# A minibinder on the helical face of a putative transcription regulator

The surface we are looking at belongs to a putative transcription regulator protein from Hyphomicrobiales. It is mostly helical, with an acidic edge, a stretch of aromatic and aliphatic side chains, and a patch containing prolines and threonines. A 70-residue minibinder covered it with two helices. Wherever I speak of an effect on binding, or of a structure, I mean something computed rather than measured.

Here is the target: MSERTENKDASGTSMETGPQGQGGDLDDFLCFAVYEANLAFNHLYRSLLEELGLTYPQYLVMTLLWRRNERTVKDIGDALSLEYNTLTPMIKRLEAMELVSRIRDTQDQRVVNVCLTARGSALREKAAAIPQCVAEASGLTDKAFEDLKSALDTLRSNLKSTGDRS

And here is the starting binder: MDRLYKIQEELVKKLRKMLKNSDGSGESRRAWLQAFALLRRVSKKLWKAQINGEVDEDEADAFQAEADAL

Predicted complex (target, then binder):
């Protein structure tokens, strides 16, 4: 359903249009606000990760390995919702940067394990401040953060249900 | 990669300005949605570039031309 603009007429005392502002563009405002917030996060991570020499997807792989070293390519793909053929070139780049090594499993040669190198492990210390920097840049209290996350989860679930009914 | 980020930032600014200046018409809405679709296309390519490490300069030129035409 498109946005509505119908009450610009003569109301001097109250805004009948509600939160949509001009032109009845509420769905465009919300959609853009969500998208713009995501881009703002991407910009923040780009700035923080530049000193590490990582792109954001590469950082995500490294965070998995820092939490638990030695993961199969399949495990990484499952955790990040990325397919094997998308991951392979990215992992090759991390290996070329000497941050990880790919090791074929001794019991099943179809399995490739990804392990941190000494350089990859040491990089964790340079990345340690990133979660706190992101939290600080958000400007949100813990309560506000939880409320926002909950609202976004609800929105996503509602939108997915509507799309499924089509 | 820096080019795609710059185009993305430019498109965000244009979209914000278009919302502020909207007259509520269907034409205004369609123009905004077209620009937003371009932003999504640029952002998707940027994500892929971050994964693959490659940026097609001809494609970036095309995106810039589309952004300039808005």
């Amino acid at each position: 359903m498109s946005e509505r603009t119908e009450n610009k007429d003569a109301s001097g005392t109250s805004m009948e249009t509600g939160p949509q502002g001009q032109g009845g563009d509420l769905d465009d405002f919300l959609c853009f606000a969500v998208y713009e917030a995501n881009l703002a996060f991407n910009h923040l991570y780009r700035s923080l990760l530049e000193e590490l020499g990582l792109t954001y997807p590469q950082y995500l792989v490294m965070t998995l390995l820092w939490r638990r070293n030695e993961r199969t390519v399949k495990d990484i793909g499952d955790a990040l919702s990325l397919e094997y053929n998308t991951l392979t070139p990215m992992i090759k780049r991390l290996e070329a940067m000497e941050l990880v090594s790919r090791i074929r499993d001794t019991q099943d040669q179809r399995v490739v394990n990804v392990c941190l190198t000494a350089r990859g492990s040491a990089l964790r210390e340079k990345a340690a401040a990133i979660p706190q920097c992101v939290a600080e840049a958000s400007g949100l209290t813990d309560k506000a953060f939880e409320d926002l996350k909950s609202a976004l989860d609800t929105l996503r679930s509602n939108l997915k249900s509507t799309g499924d009914r089509s | 990669m820096d080019r795609l980020y710059k185009i993305q930032e430019e498109l965000v600014k244009k979209l914000r300005k278009m919302l502020k200046n909207s007259d509520g018409s269907g034409e205004s809405r369609r123009a905004w949605l077209q620009a937003f679709a371009l932003l999504r296309r640029v952002s998707k390519k940027l994500w892929k570039a971050q994964i693959n490490g490659e940026v097609d300069e001809d494609e970036a030129d095309a995106f810039q031309a589309e952004a300039d035409a808005l």

Each design was compared with the parent sequence, meaning the best one so far. All mutations were in the binder, and because they came in groups, we can rarely credit any one alone.

## The middle and the two ends

The first design, L19V with F36W, was a poorer predicted binder than the start. Binder L19 had rested against target F29 and F32; valine left F32 and met D25 and L26 instead. Tryptophan at 36 kept the phenylalanine's partners, target C31, F32 and Y35, so its larger ring found nothing new.

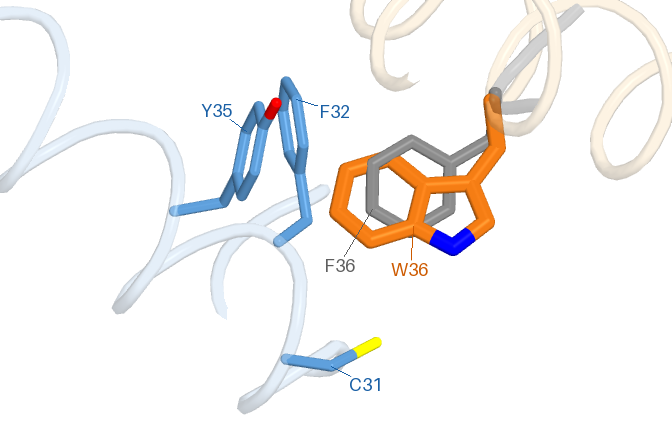
F36W beside target C31, F32 and Y35, with the old binder laid onto the new pose, the old side chain gray, the new one orange and target residues blue. Dashes in these pictures mark polar contacts in a single prediction; the text goes by what most predictions agree on, which may be fewer bonds.

Y5W with N52Y was predicted to stabilize the complex, and became the parent sequence. In helix 1, tyrosine had leaned on target R46, while tryptophan spread across N42 and H43 too. Just beyond helix 2, Y52 traded the asparagine's backbone hydrogen bond to target R93 for contact with P89. Aromatic rings sit well against proline, so broader packing at either end may have helped.

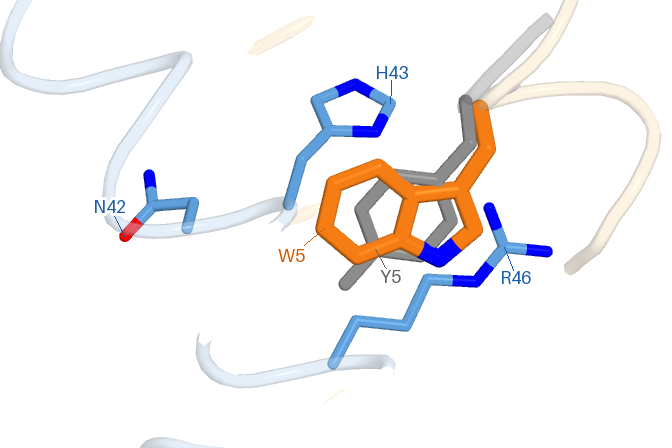
Y5W with target N42, H43 and R46.

Next came W32F, R40K and I51S, which gave a better predicted binder and were all carried forward. Binder F32 stayed against the target's F32 and touched D28 instead of L26. Lysine at 40 lay along target Y35, as arginine had. Serine at 51 kept target M90 but gave up P57 and T86. Smaller side chains may have seated helix 2 more comfortably, though the contacts alone don't explain the gain.

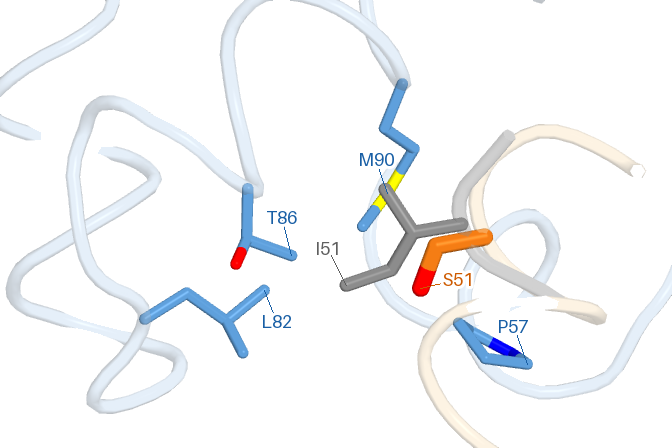
I51S with target P57, L82, T86 and M90.

## Around the target's F32 and Y35

Together, L19F, G24A and L33R were predicted to destabilize the complex. Phenylalanine at 19 reached target F29 but no longer F32. Alanine in the connecting loop made no lasting contact, and arginine at 33 only grazed target D28, as leucine had. Meanwhile binder R29 lost its salt bridge to D28, so the added positive charge brought no evident benefit.

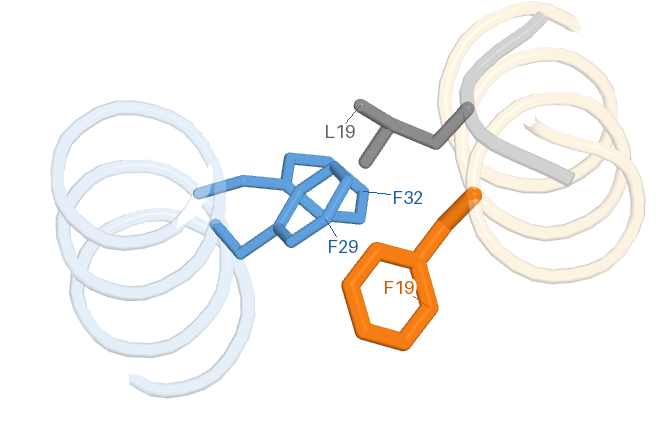
L19F with target F29 and F32.

The combination of Q8Y, F32L and L33P was a far poorer predicted binder, and could not be placed reliably on the target. In the parent sequence, Q8 touched target L39 and hydrogen-bonded to H43, while binder F32 lay against target D28 and F32. Proline inside helix 2 is a natural suspect, since it interrupts backbone hydrogen bonding, but we cannot separate it from the other mutations.

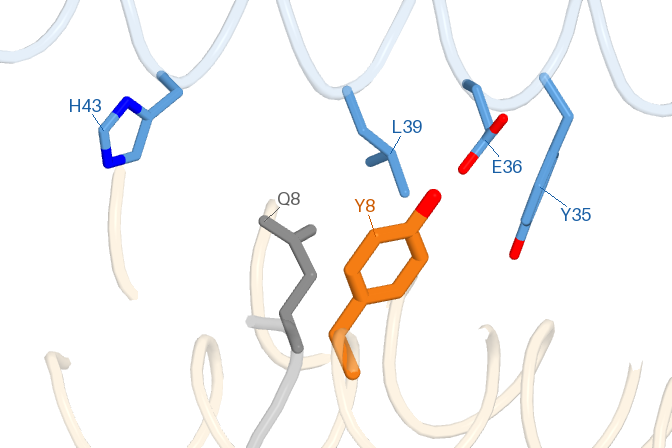
Q8Y with target Y35, E36, L39 and H43.

D23E with L39I made a poorer predicted binder. Neither acid at loop position 23 held on to the target, which directs our attention to binder position 39. Leucine there had touched target Y35 and L39, but isoleucine reached only Y35. Branching closer to the backbone probably suited this nonpolar spot less well.

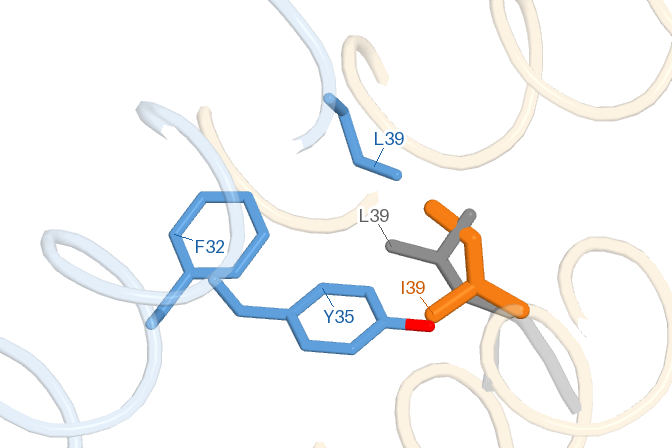
L39I with target F32, Y35 and L39.

The design carrying L19A, F36M and S43T was predicted to destabilize the complex, and the binder shifted position. Alanine at 19 lost target F32, and methionine at 36 lost target C31. Threonine at 43 hydrogen-bonded to target Y35, which serine had merely brushed, but binder Q8 lost its bond to H43. The new bond apparently could not make up for the losses.

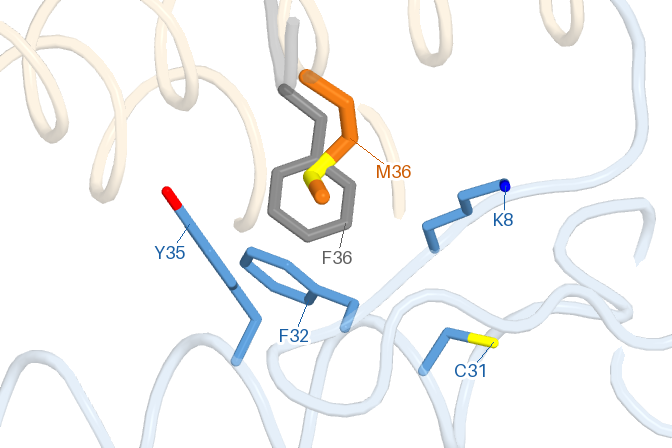
F36M with target K8, C31, F32 and Y35.

With G26N and F36I we had a far poorer predicted binder. Glycine at the start of helix 2 had made a backbone hydrogen bond to target E16, which disappeared with asparagine. Isoleucine at 36 kept only target F32, abandoning C31 and Y35. A short, branched side chain probably could not span the surface the flat ring had covered.

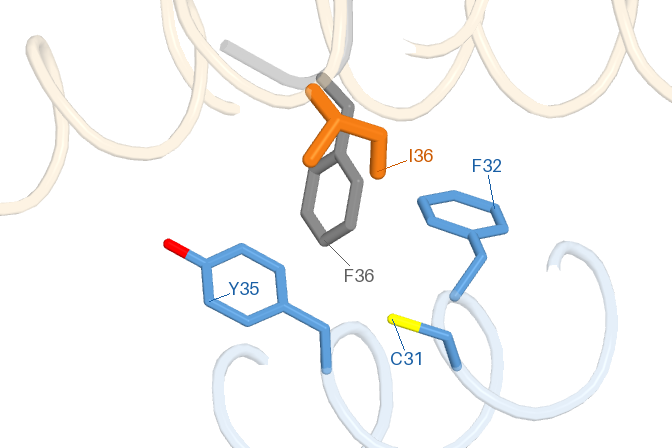
F36I with target C31, F32 and Y35.

## The end of helix 2 and the central contacts

L15I and S51E were predicted to destabilize the complex greatly. Isoleucine at 15 still met target F32. Glutamate at 51 kept target M90 and added a hydrogen bond to T55 and a backbone one to R93. However, binder Q50 lost its backbone bond to T55, and W5 lost target N42. The longer, charged side chain may have made its bonds at the expense of existing ones.

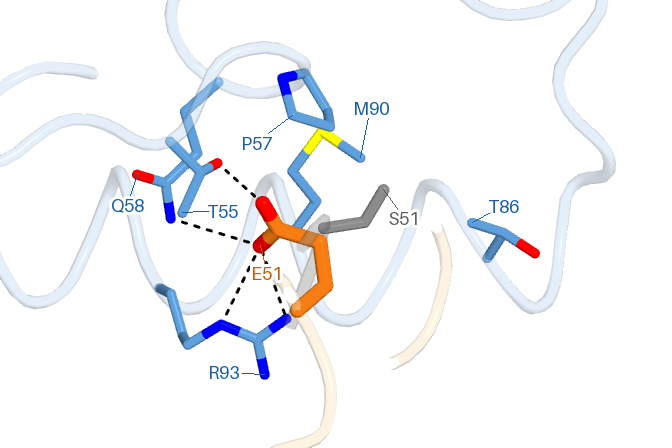
S51E with target T55, P57, Q58, T86, M90 and R93.

Pairing F36M with Y52F produced a poorer predicted binder. Phenylalanine at 52 lay against target T86 and P89 just as tyrosine had, whereas methionine at 36 again let go of target C31. That makes position 36 the likelier cause, although the missing hydroxyl could also have mattered.

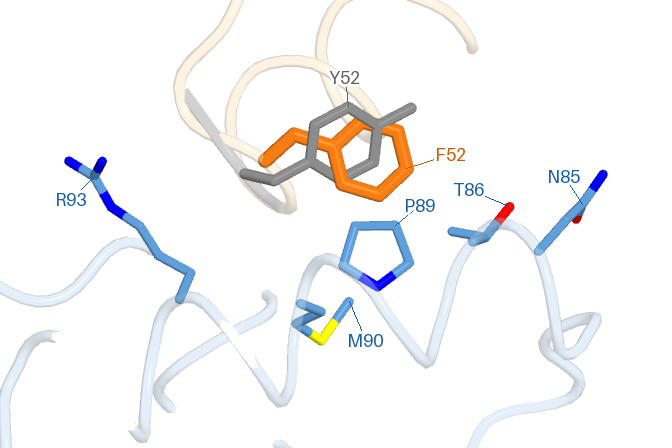
Y52F with target N85, T86, P89, M90 and R93.

Q8L with L39I was predicted to destabilize the complex. Leucine at 8 still touched target L39 but could not hydrogen-bond to H43, and isoleucine at 39 again fell short of target L39. The binder moved, with W5 picking up target L39 and W47 losing Y56. Here a greasier residue seems to have been little substitute for a well-placed amide.

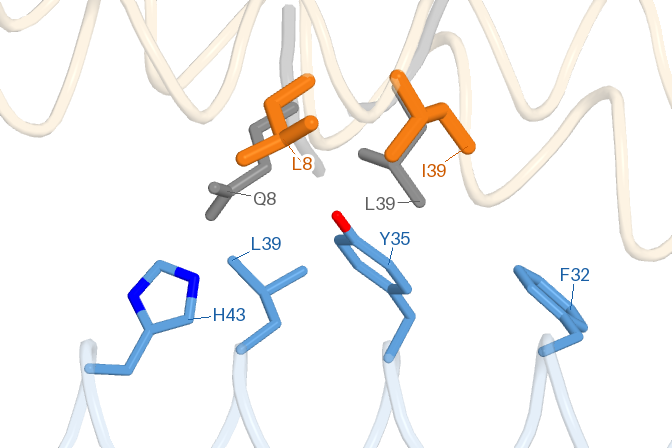
L39I and Q8L with target F32, Y35, L39 and H43.

A design with L19Q, S43T and W47E was a much poorer predicted binder. Binder W47 had nestled among target Y56, P57, L60 and L82, a largely nonpolar patch where glutamate found no stable partner. Glutamine at 19 kept only target F29, and threonine at 43 again bonded to target Y35. The binder shifted, and both W5 and Q8 lost target H43. I would infer that removing the large ring cost the most.

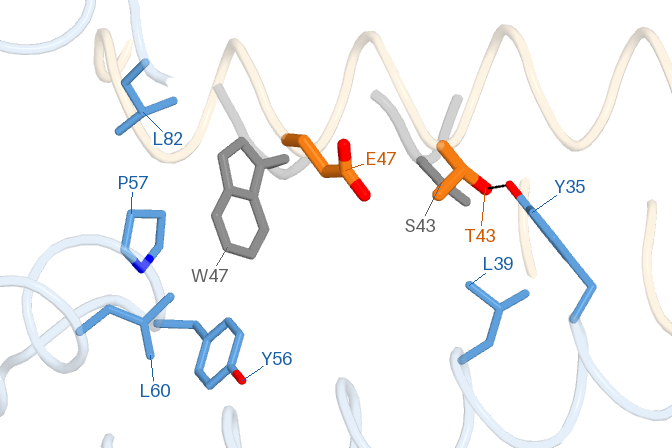
W47E and S43T with target Y35, L39, Y56, P57, L60 and L82.

## The connecting loop and the flanking contacts

L19E with G24Y was predicted to stabilize the complex, and this became the new parent sequence. Tyrosine reached from the loop to target D25, where glycine had only skimmed E16. Binder F32 also gained target F29, and binder L39 gained target F32. Glutamate at 19 lost target F32, like every earlier replacement there, so that loss alone cannot explain the earlier setbacks. The new ring may have helped this end settle, but it was never tested alone.

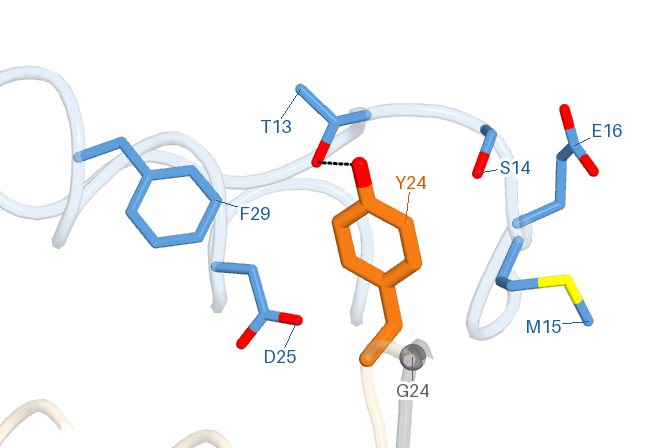
G24Y with target T13, S14, M15, E16, D25 and F29.

W5A and L39R gave a far poorer predicted binder, with no trustworthy placement on the target. Alanine removed the ring that had covered target N42, H43 and R46. Arginine put a charge where leucine had sat among target F32, Y35 and L39. Either mutation could plausibly have done serious damage.

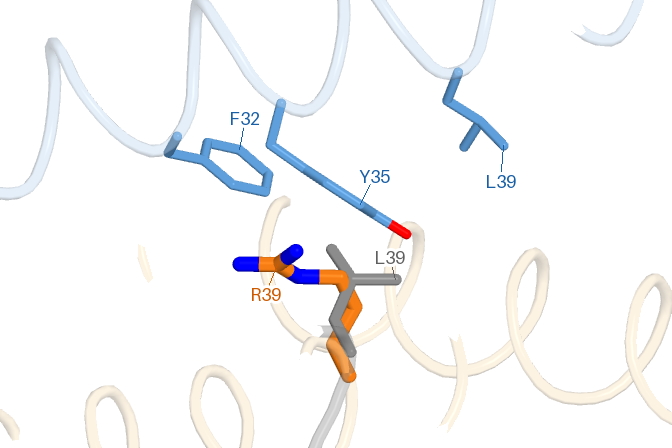
L39R with target F32, Y35 and L39.

Q50M with Y52E left predicted binding about the same, so the parent sequence stayed. Methionine kept glutamine's contacts with target T55 and P57, including the backbone hydrogen bond, which needs no side-chain amide. Glutamate at 52 kept target P89 but lost T86 and the backbone bond to R93. Binder Y24 gained target D28 and F29, which may have offset those losses.

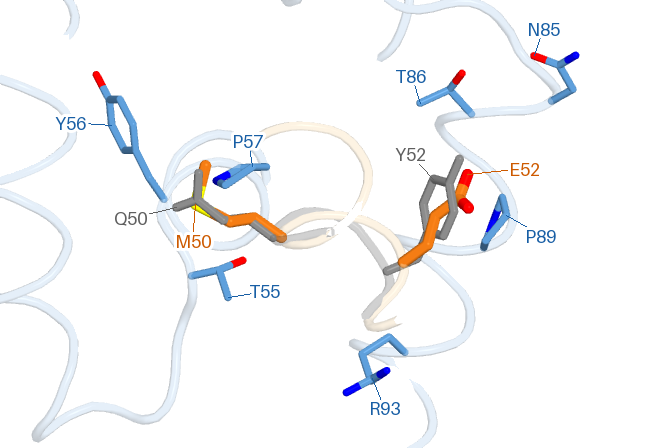
Q50M and Y52E with target T55, Y56, P57, N85, T86, P89 and R93.

## Along helix 2

Introducing L33Q and S43H made a poorer predicted binder. Glutamine hydrogen-bonded to target D28, which leucine had simply touched. Histidine went beyond serine's contact with target Y35, bonding to Y35 and N42 and meeting L39. Yet binder L39 lost target F32. Perhaps the new bonds did not repay the cost of taking polar groups out of water.

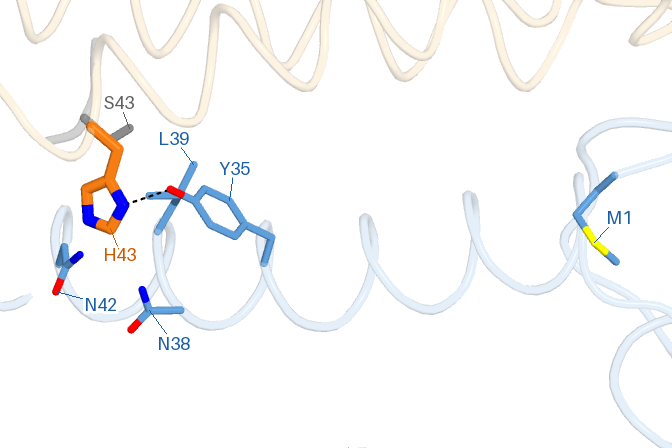
S43H with target M1, Y35, N38, L39 and N42.

W5N together with Q50F was predicted to destabilize the complex severely. Asparagine hydrogen-bonded to target R46 but gave up the tryptophan's broad coverage. Phenylalanine at 50 also met R46, leaving target T55 and P57 and losing the backbone bond. Binder D2 lost its salt bridge to R46 as well, so the damage was probably shared around that arginine.

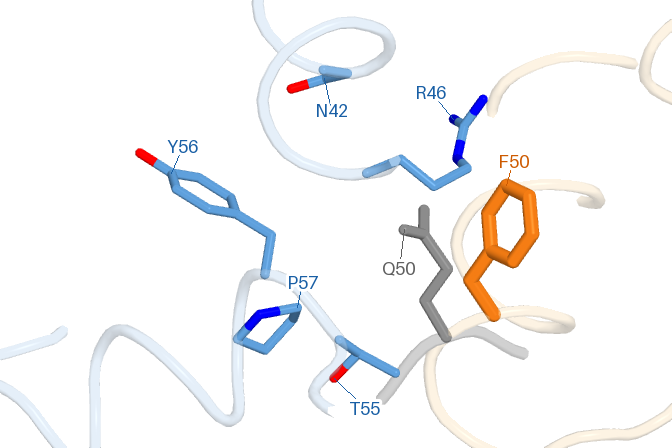
Q50F with target N42, R46, T55, Y56 and P57.

F36W returned alongside K44Y, and the design was a poorer predicted binder. Neither residue at 44 engaged the target steadily. Tryptophan again kept target C31, F32 and Y35, but binder Q8 lost its bond to target H43 and binder R16 lost target F32. The bigger ring may have nudged helix 1 out of place.

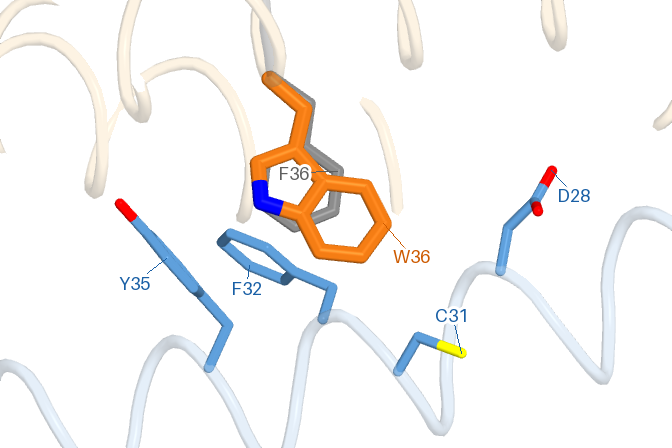
F36W with target D28, C31, F32 and Y35.

Y24F, F36L and S51Y were predicted to destabilize the complex greatly. Phenylalanine at 24 kept target D25 and added F29, while tyrosine at 51 extended from target M90 to P57, L82 and T86. In the middle, though, leucine at 36 scarcely reached target F32 and left C31 and Y35, and binder L39 lost target F32. The gains at the edges apparently could not cover a weakened center.

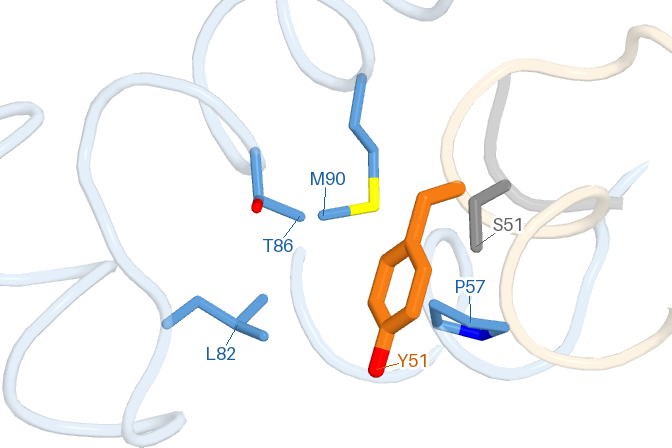
S51Y with target P57, L82, T86 and M90.

## The whole interface

The best design carried Y5W, L19E, G24Y, W32F, R40K, I51S and N52Y. It was a far better predicted binder than the start, and its interface was modelled with confidence.

Here is its sequence: MDRLWKIQEELVKKLRKMEKNSDYSGESRRAFLQAFALLKRVSKKLWKAQSYGEVDEDEADAFQAEADAL

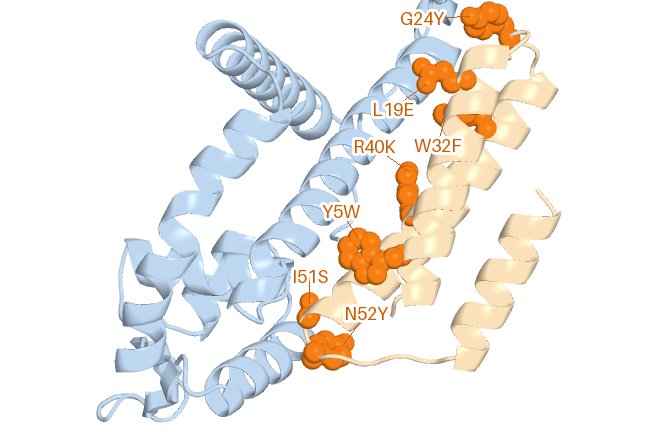
The final complex, with the target pale blue, the binder pale orange and the side chains that differ from the start as orange spheres.

So what did this target want? At the center, the predictions favored phenylalanine at binder position 36, against target C31, F32 and Y35, with leucine at 39 and phenylalanine at 32 nearby. Every design that replaced binder F36 or L39 fell behind, although other mutations always came along.

On the flanks, they favored large rings: binder W5 over target N42, H43 and R46, W47 against target P57 and L60, and Y24 beside target D25. Polar contacts completed the arrangement, with binder Q8 bonded to target H43, the Q50 backbone contact with target T55, and salt bridges from binder D2, R16 and R29 to target R46, E36 and D28. Small serines suited binder positions 43 and 51, while 50 accepted methionine and 52 looked fairly tolerant.

The predictions argued against shrinking the rings at 5 and 36, putting charge at 39 or 47, placing proline inside helix 2, and enlarging 43 or 51 for extra contacts. Above all, they favored additions at the edges that left the central packing intact.